Designing a minibinder against a CoA-binding domain-containing protein

The target was a CoA-binding domain-containing protein, possibly one domain of a longer chain. Its site combined a largely nonpolar patch with acidic residues on one side and lysines on another. The binder was a helical miniprotein of 76 residues.

Target sequence: MSNYIAEFPKYRKWAVVGVSEDRSKYGNKIYRDMRDAGYTVFAVHPKLQTVEGDPCYPSVKDLPETPDVVDLVVPPAASLKVVEDCLASGIKRIWFQPGSESEEAVQKAKDGGMEVVHDACIMIQKQAWA

Starting binder: QSWLERHSPWRRRLYEENLELFRSLFRERYGRELESIAEIFRHPDEYWEVIEDFMARVMDDPELMERYRELHEESQ

Computed backbone of the complex, before any changes:
């Protein structure tokens, strides 16, 4: 019915939750890749102050603008709390990177009316070369 | 069959095709041998980090990235 994997990459404003300063880590690669592709990308991590020289926010609730999509690259155990914060902030769309999904978090997001992607990597899908 | 296996069978196939890489990453991170890919799917909270390590490698390897795309598209 809906093809969110094709639709979400067309939104310009994203937040990446689970960024890292370690350039070898998946979360750093995602952040840099999205930023370098021209998306407006907010970095989110509970303890980091900056990532790649850009501001990093402790939660999606602290972002200066509501993102169109939140991208999750966190342990599955952490994903439910991020979903709860997204719902509280009025965020409409969530993208679980491979390894970050849990059944409970995915269902919580859907039950709250969010549109959900949970079986794809944005770095691959954002190329639009699908 | 776990929720992940029901919703991501193509990922299990990809991981199994690259079992030796997974074993190497798993050994480096956890200090023991991975017995099977199914162990990762049964305990995603315990093994999240090796999945992240694998995905980071996919992003650096054009052949892995192409295989990822092929299997994902076939799963549609």
């Amino acid at each position: 019915m809906s093809n969110y994997i094709a639709e979400f990459p067309k939104y310009r404003k994203w937040a990446v939750v689970g960024v890292s300063e370690d350039r070898s880590k998946y979360g750093n690669k995602i952040y840099r890749d999205m930023r370098d592709a021209g998306y407006t990308v907010f970095a989110v991590h509970p303890k980091l102050q900056t990532v790649e020289g850009d501001p990093c926010y402790p939660s999606v609730k602290d972002l200066p603008e509501t993102p169109d999509v939140v991208d999750l690259v966190v342990p599955p155990a952490a994903s439910l709390k991020v979903v709860e914060d997204c719902l509280a902030s009025g965020i409409k769309r969530i993208w679980f990177q491979p390894g970050s999904e849990s059944e409970e978090a995915v269902q919580k997001a859907k039950d709250g009316g969010m549109e959900v992607v949970h079986d794809a990597c944005i770095m691959i899908q954002k190329q639009a070369w699908a | 069959q776990s929720w992940l296996e029901r919703h991501s069978p193509w990922r299990r196939r990809l991981y199994e095709e690259n079992l030796e890489l997974f074993r190497s990453l798993f050994r480096e991170r956890y200090g023991r041998e991975l017995e099977s890919i199914a162990e990762i799917f049964r305990h995603p909270d315990e093994y999240w980090e090796v999945i992240e390590d694998f995905m980071a490698r996919v992003m650096d390897d054009p052949e892995l990235m192409e295989r990822y795309r092929e299997l994902h598209e076939e799963s549609q």

Every structure and outcome here was computed, so shifts in binding are predictions rather than measurements.

Initially, the binder's first two helices lay along target Glu101, His118 and Asp119. Its fifth ran from target Pro76 past Tyr26 to Lys29, and its sixth covered target Ile124. Each step changed binder residues in the baseline, meaning the best design so far.

Step 1 changed aspartate 45 to arginine and glutamate 52 to phenylalanine, and was predicted to strengthen binding. Glu52 had rested against target Tyr26, whereas Phe52 also reached Val73, Val74 and Gly99, taking over contacts from binder Trp48. A ring plausibly suited this nonpolar spot better than a charge. Arg45 only grazed the target, losing the aspartate's hydrogen bond to the Ala77 backbone. Both changes entered the baseline.

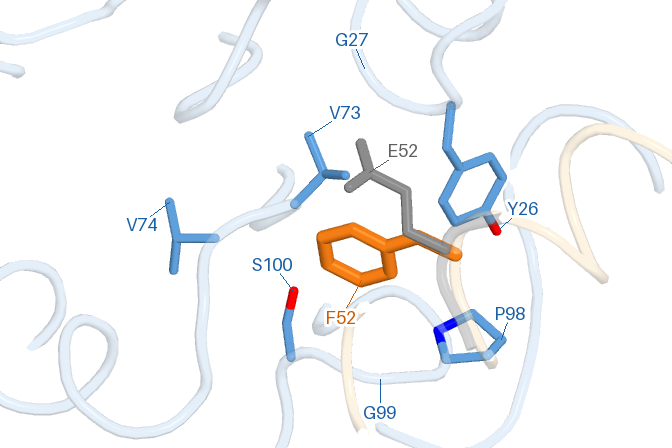
Glutamate 52 to phenylalanine near target Tyr26, Val73 and Val74, with the old side chain gray, the new one orange and target residues blue. Dashes in these pictures mark polar contacts in a single prediction; the text follows the consensus of the predictions, so the two can differ.

Step 2 took arginine 6 to asparagine, arginine 11 to glutamine, tryptophan 48 to methionine and isoleucine 51 to serine. The set was predicted to be very damaging. Gln11 still touched target Pro98 but lacked the arginine's salt bridge to Glu101, and little Ser51 hardly reached Pro98 and Gly99. Met48 preserved the tryptophan's contacts, and Asn6 had no steady partner. Lost charge pairing and looser packing were both plausible causes.

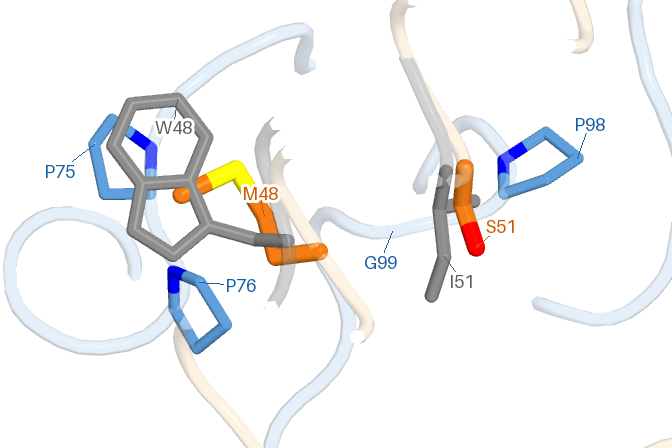
Tryptophan 48 to methionine and isoleucine 51 to serine, beside target Pro75, Pro76, Pro98 and Gly99.

In step 3, leucine 4 to phenylalanine and arginine 11 to tyrosine were predicted to weaken binding. Phe4 met target Glu101 as the leucine had. Tyr11 lay against target Pro98 and Asp119, but a neutral ring could not replace the salt bridge. Binder Trp10 and His72 also lost their hydrogen bonds to Asp119.

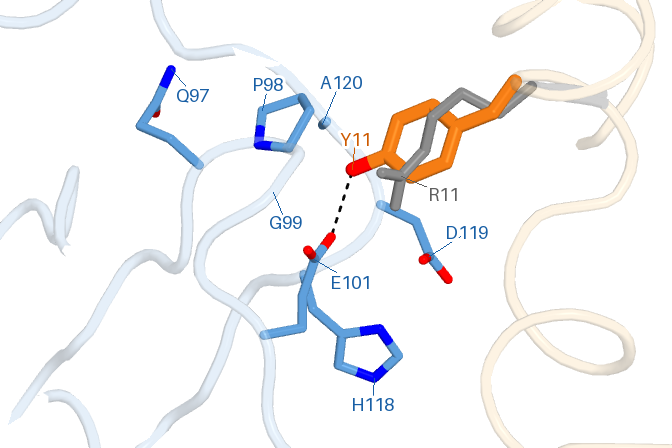
Arginine 11 to tyrosine, with target Pro98, Glu101 and Asp119.

Step 4, histidine 43 to asparagine with arginine 45 to aspartate, left predicted binding about level, so the baseline stayed. Position 43 had no steady contact either way, and both residues at 45 merely brushed the surface around target Pro76. Since the arginine could be undone at no apparent cost, Phe52 probably accounted for the gain in step 1.

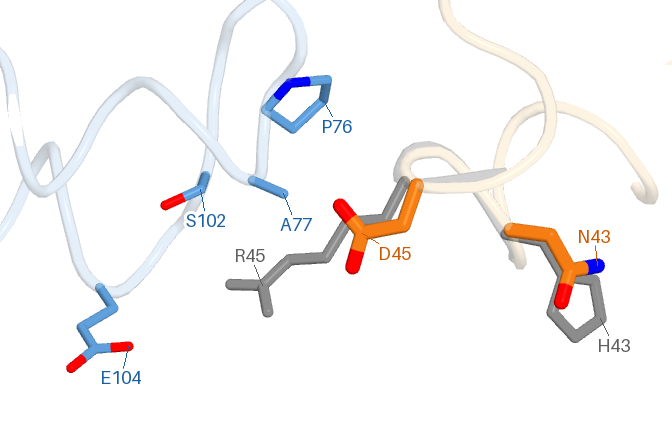
Arginine 45 to aspartate and histidine 43 to asparagine, with target Pro76 and Ala77.

Step 5 combined histidine 7 to arginine, serine 8 to isoleucine, arginine 45 to glutamate and phenylalanine 52 to tyrosine, and was predicted to be damaging. Tyr52 added hydrogen bonds to target Ser100 and the Val74 backbone. However, Ile8 could not supply the serine's hydrogen bond to target Asp119, binder Trp10 lost that residue too, and Arg7 sat near the like charge of target Lys110. Those costs may have outweighed any benefit from the hydroxyl.

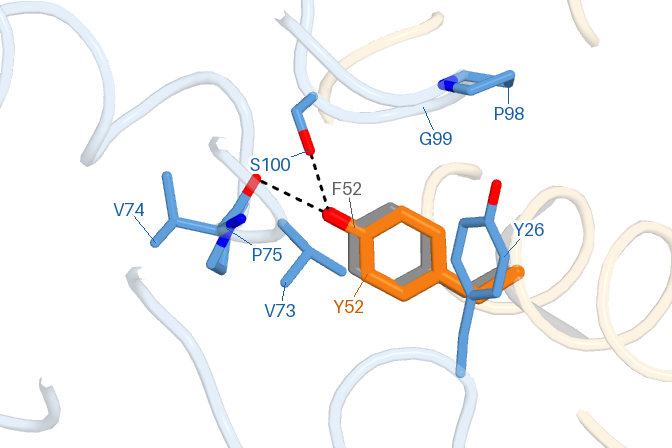
Phenylalanine 52 to tyrosine, among target Tyr26, Val74 and Ser100.

Proline 9 to alanine and isoleucine 51 to valine, in step 6, were predicted to be tolerated, though not kept. Neither residue at 9 steadily touched the target. Valine covered target Pro98 and Gly99 as isoleucine had, suggesting that a shorter nonpolar side chain sufficed.

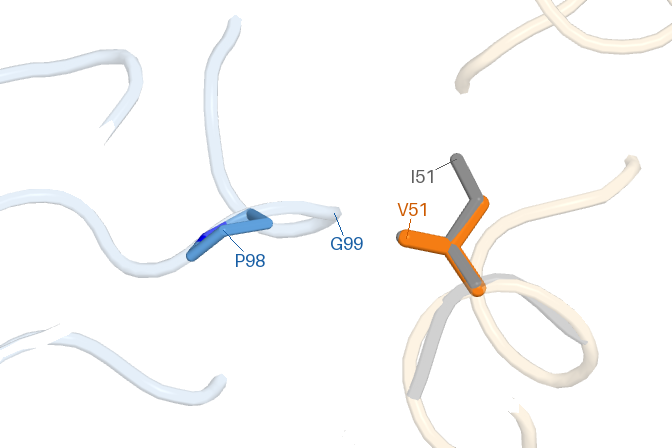
Isoleucine 51 to valine, against target Pro98 and Gly99.

Step 7 paired phenylalanine 52 to glutamine with histidine 72 to glutamine, and weaker binding was predicted. Gln52 made the same hydrogen bonds as Tyr52 but gave up packing against target Val73, Val74 and Gly99. Gln72 touched target Ala120, losing the histidine's contact with Ile5 and its bond to the Asp119 backbone. Binder Ser8 and Trp10 lost their bonds to Asp119 as well, so either region could have been responsible.

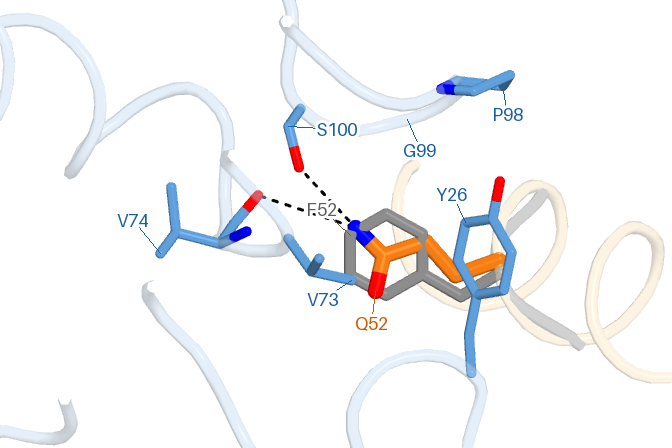
Phenylalanine 52 to glutamine, near target Tyr26, Val74 and Ser100.

For step 8, the changes were serine 8 to histidine, arginine 45 to glutamine, aspartate 60 to tyrosine and arginine 69 to phenylalanine. They were predicted to weaken binding. His8 traded the bond to target Asp119 for bonds to His118, and Gln45 bonded to the Ala77 backbone. Tyr60 touched target Lys29 without the aspartate's salt bridge, while Phe69 met Ala128 instead of Ile124, which binder Met59 also left. The missing charge pair and reduced cover of Ile124 seemed the likelier costs.

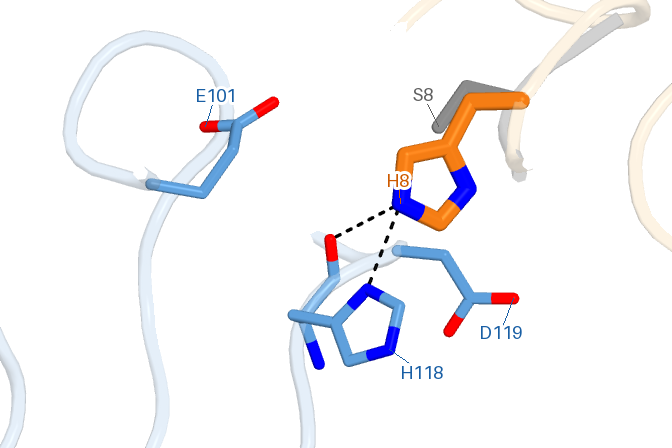
Serine 8 to histidine, beside target His118 and Asp119.

Step 9 introduced alanine 56 to tyrosine and methionine 59 to leucine, with essentially no predicted effect. Tyr56 extended to target Ser24 and Lys25 and bonded to the Arg23 backbone, but left Tyr26. Leu59 shifted from target Cys121 and Ile124 toward Tyr26 and Lys29. Gains and losses may have balanced, and the baseline stood.

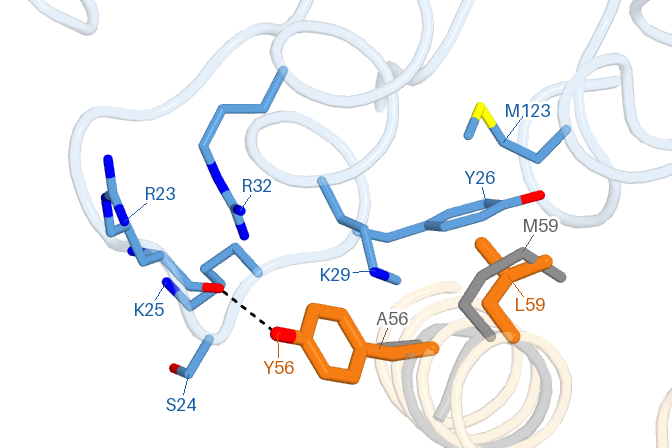
Alanine 56 to tyrosine and methionine 59 to leucine, with target Arg23, Tyr26, Lys29 and Met123.

Step 10 changed histidine 7 to leucine, tryptophan 48 to aspartate, tyrosine 68 to phenylalanine and histidine 72 to isoleucine. The prediction was for much weaker binding. Leu7 lost target His118, and Asp48 put a charge beside Pro76 while losing Pro75. Phe68 and Ile72 could not make their predecessors' hydrogen bonds to the backbone of target Cys121 and Asp119, respectively. No single loss could be blamed.

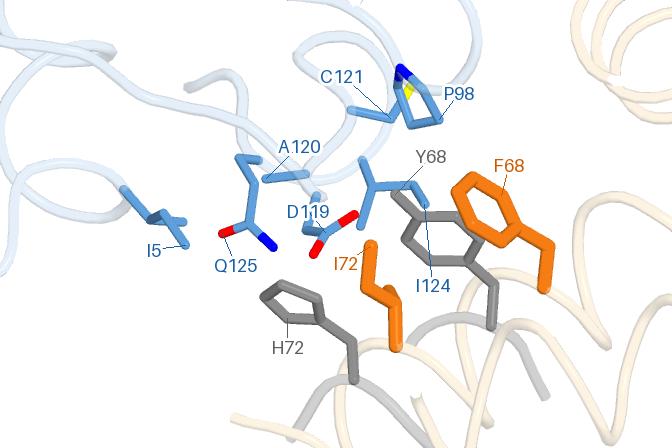
Tyrosine 68 to phenylalanine and histidine 72 to isoleucine, near target Asp119, Cys121 and Ile124.

Leucine 4 to tyrosine, arginine 11 to phenylalanine, methionine 55 to arginine and aspartate 60 to asparagine made up step 11, which was predicted to be severely damaging. The binder could not be placed reliably, leaving only the old contacts to reason from. The changes removed the charges paired with target Glu101 and Lys29, and put a charge where Met55 had nestled among target Tyr26, Pro98 and Cys121.

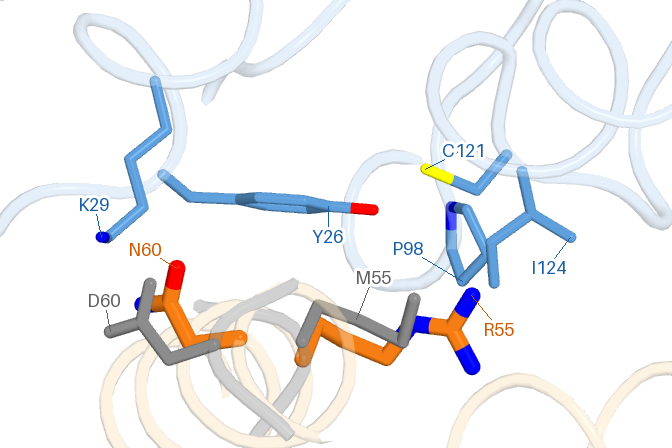
Methionine 55 to arginine and aspartate 60 to asparagine, with target Tyr26, Lys29, Pro98 and Cys121.

In step 12, methionine 59 to leucine and tyrosine 68 to phenylalanine were predicted to be neutral, and were not retained. Leu59 shifted as before. Phe68 lost the hydrogen bond but lay against target Cys121 and Ile124, so the hydroxyl appeared dispensable and was unlikely to explain step 10 alone.

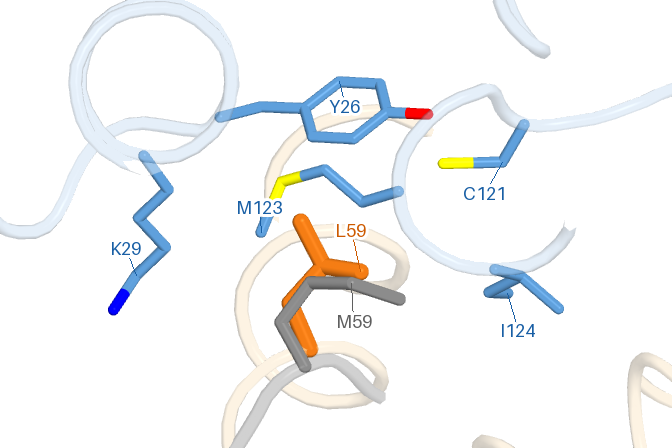
Methionine 59 to leucine, near target Tyr26, Lys29, Met123 and Ile124.

Step 13 tried phenylalanine 52 to leucine and methionine 65 to valine. Predicted binding hardly moved, and neither did the baseline. Leu52 held target Tyr26, Val73 and Gly99, though not Val74, and Val65 still reached Ile124. Position 52 seemed to need nonpolar bulk more than an aromatic ring.

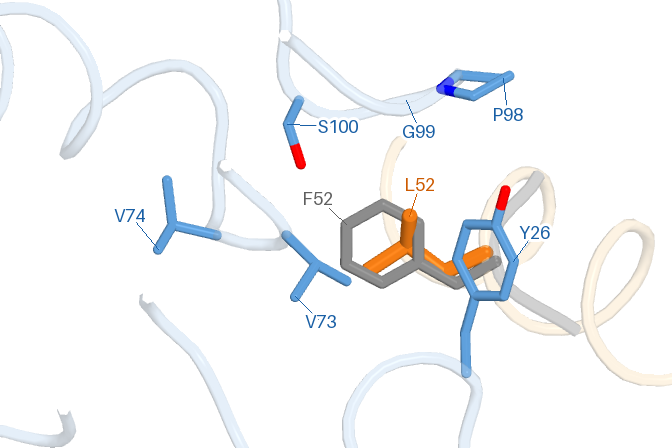
Phenylalanine 52 to leucine, among target Tyr26, Val73 and Gly99.

Histidine 7 to asparagine and tryptophan 48 to phenylalanine followed in step 14, and were predicted to be tolerated without displacing the baseline. Asn7 stayed against target His118 and Phe48 against Pro75 and Pro76, so the tryptophan's full size looked unnecessary.

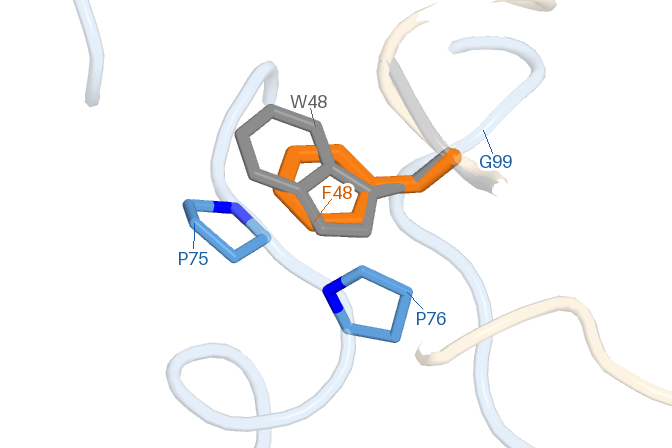
Tryptophan 48 to phenylalanine, beside target Pro75 and Pro76.

Step 15, serine 8 to arginine with isoleucine 51 to valine, was predicted to make little difference and was set aside. Val51 packed as before. Arg8 replaced the serine's hydrogen bond with salt bridges to target Glu101 and Asp119 and bonds to His118, while binder His7 lost His118 and Tyr68 lost its backbone bond. Those losses, or the cost of pulling charges out of water, may have offset the additions.

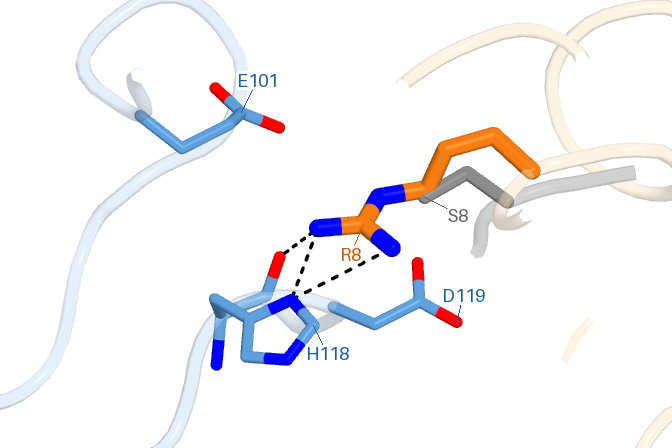
Serine 8 to arginine, with target Glu101, His118 and Asp119.

Step 16 brought histidine 7 to lysine, arginine 45 to aspartate, tryptophan 48 to alanine and methionine 65 to valine, and was predicted to be advantageous. Asp45 sat against target Pro76 and Ala77 and regained its backbone hydrogen bond. Ala48 touched only target Pro75, Lys7 left His118 and skimmed Asp119, and Val65 kept Ile124. Binder Asp53 gained a salt bridge to target Lys25. Removing the bulky tryptophan may have let the helix settle differently, but no change was isolated. All four joined the baseline.

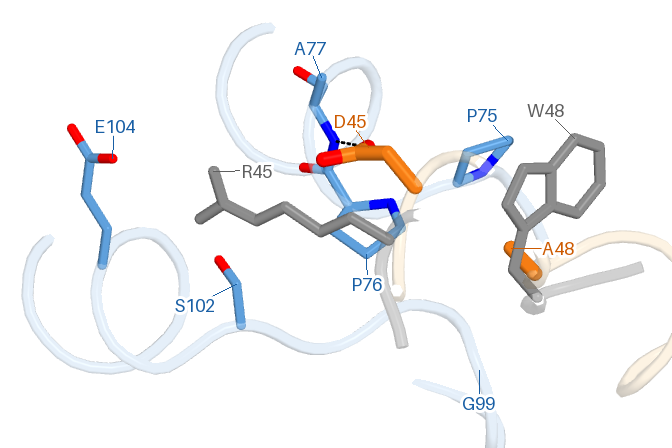
Arginine 45 to aspartate and tryptophan 48 to alanine, near target Pro75, Pro76 and Ala77.

In step 17, tryptophan 3 to serine, tryptophan 10 to arginine, alanine 48 to histidine and arginine 69 to leucine were predicted to weaken binding greatly. No dependable binding position emerged. Trp3 had spanned target Glu101 to Glu103, Val106 and His118, a surface serine could hardly cover. Trp10 had bonded to target Asp119, and Arg69 to Gln127. Losing the tryptophans was a plausible but unproven cause.

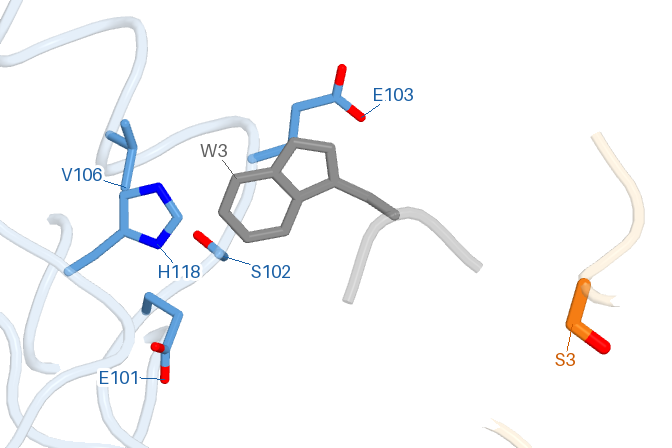
Tryptophan 3 to serine, overlaid on the earlier design's pose, with target Glu101, Glu103, Val106 and His118.

Step 18 changed arginine 11 to tyrosine, aspartate 45 to proline, methionine 59 to alanine and valine 65 to leucine, and was predicted to be highly damaging. Tyr11 lost the salt bridges to target Glu101 and Asp119, and although binder Lys7 picked them up, that did not rescue the design. Pro45 lost the bond to target Ala77, and Ala59 no longer reached Ile124, which Leu65 still touched. Thinner packing probably added to the cost.

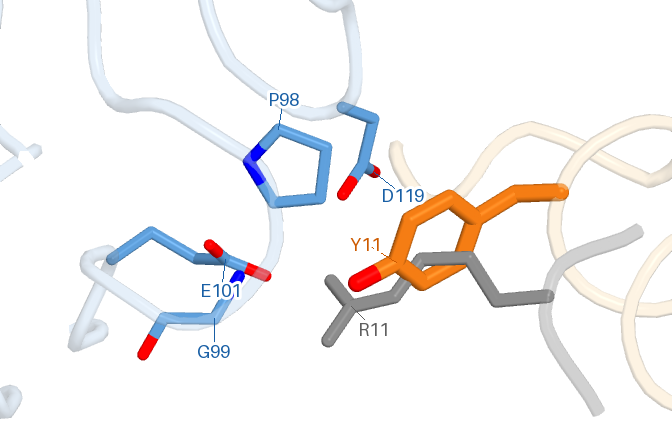
Arginine 11 to tyrosine, beside target Pro98, Glu101 and Asp119.

The best design came from step 16. It had a confidently modelled interface and was predicted to bind far more strongly than the start, from which it differed by Lys7, Ala48, Phe52 and Val65.

Final binder: QSWLERKSPWRRRLYEENLELFRSLFRERYGRELESIAEIFRHPDEYAEVIFDFMARVMDDPELVERYRELHEESQ

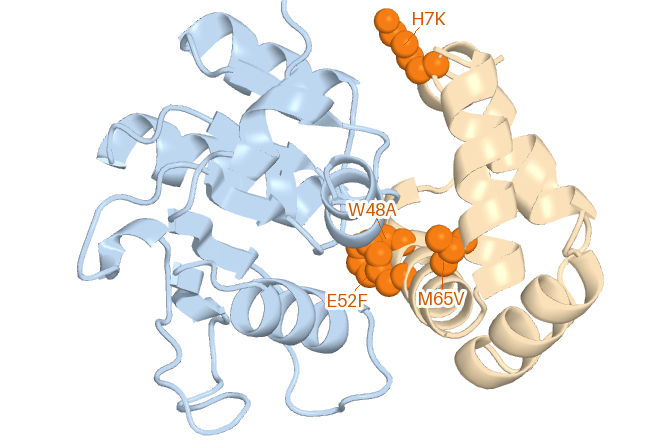
The final complex, with the target pale blue, the binder pale orange and side chains that differ from the start as orange spheres.

The predictions favored a bulky nonpolar residue, phenylalanine or leucine, at binder position 52, facing target Tyr26 and Val73. Around it they favored nonpolar side chains at 51, 55, 59 and 65 and an aromatic ring at 68, covering the stretch from target Gly99 and Tyr26 to Ile124. Position 48 could be as small as alanine, alongside Asp45.

On the acidic side, they favored Trp3 for broad packing, Arg11 for charge pairing, and hydrogen bonds to target Asp119 from binder positions 8, 10 and 72. Opposite the target's lysines, they favored binder Asp53 and Asp60. The things to avoid were replacing Arg11 or Asp60 with neutral residues, stripping out Trp3 and Trp10, and putting charged or small polar groups into the nonpolar patch, though all these lessons came from grouped changes. Extra hydrogen bonds did not by themselves improve predicted binding.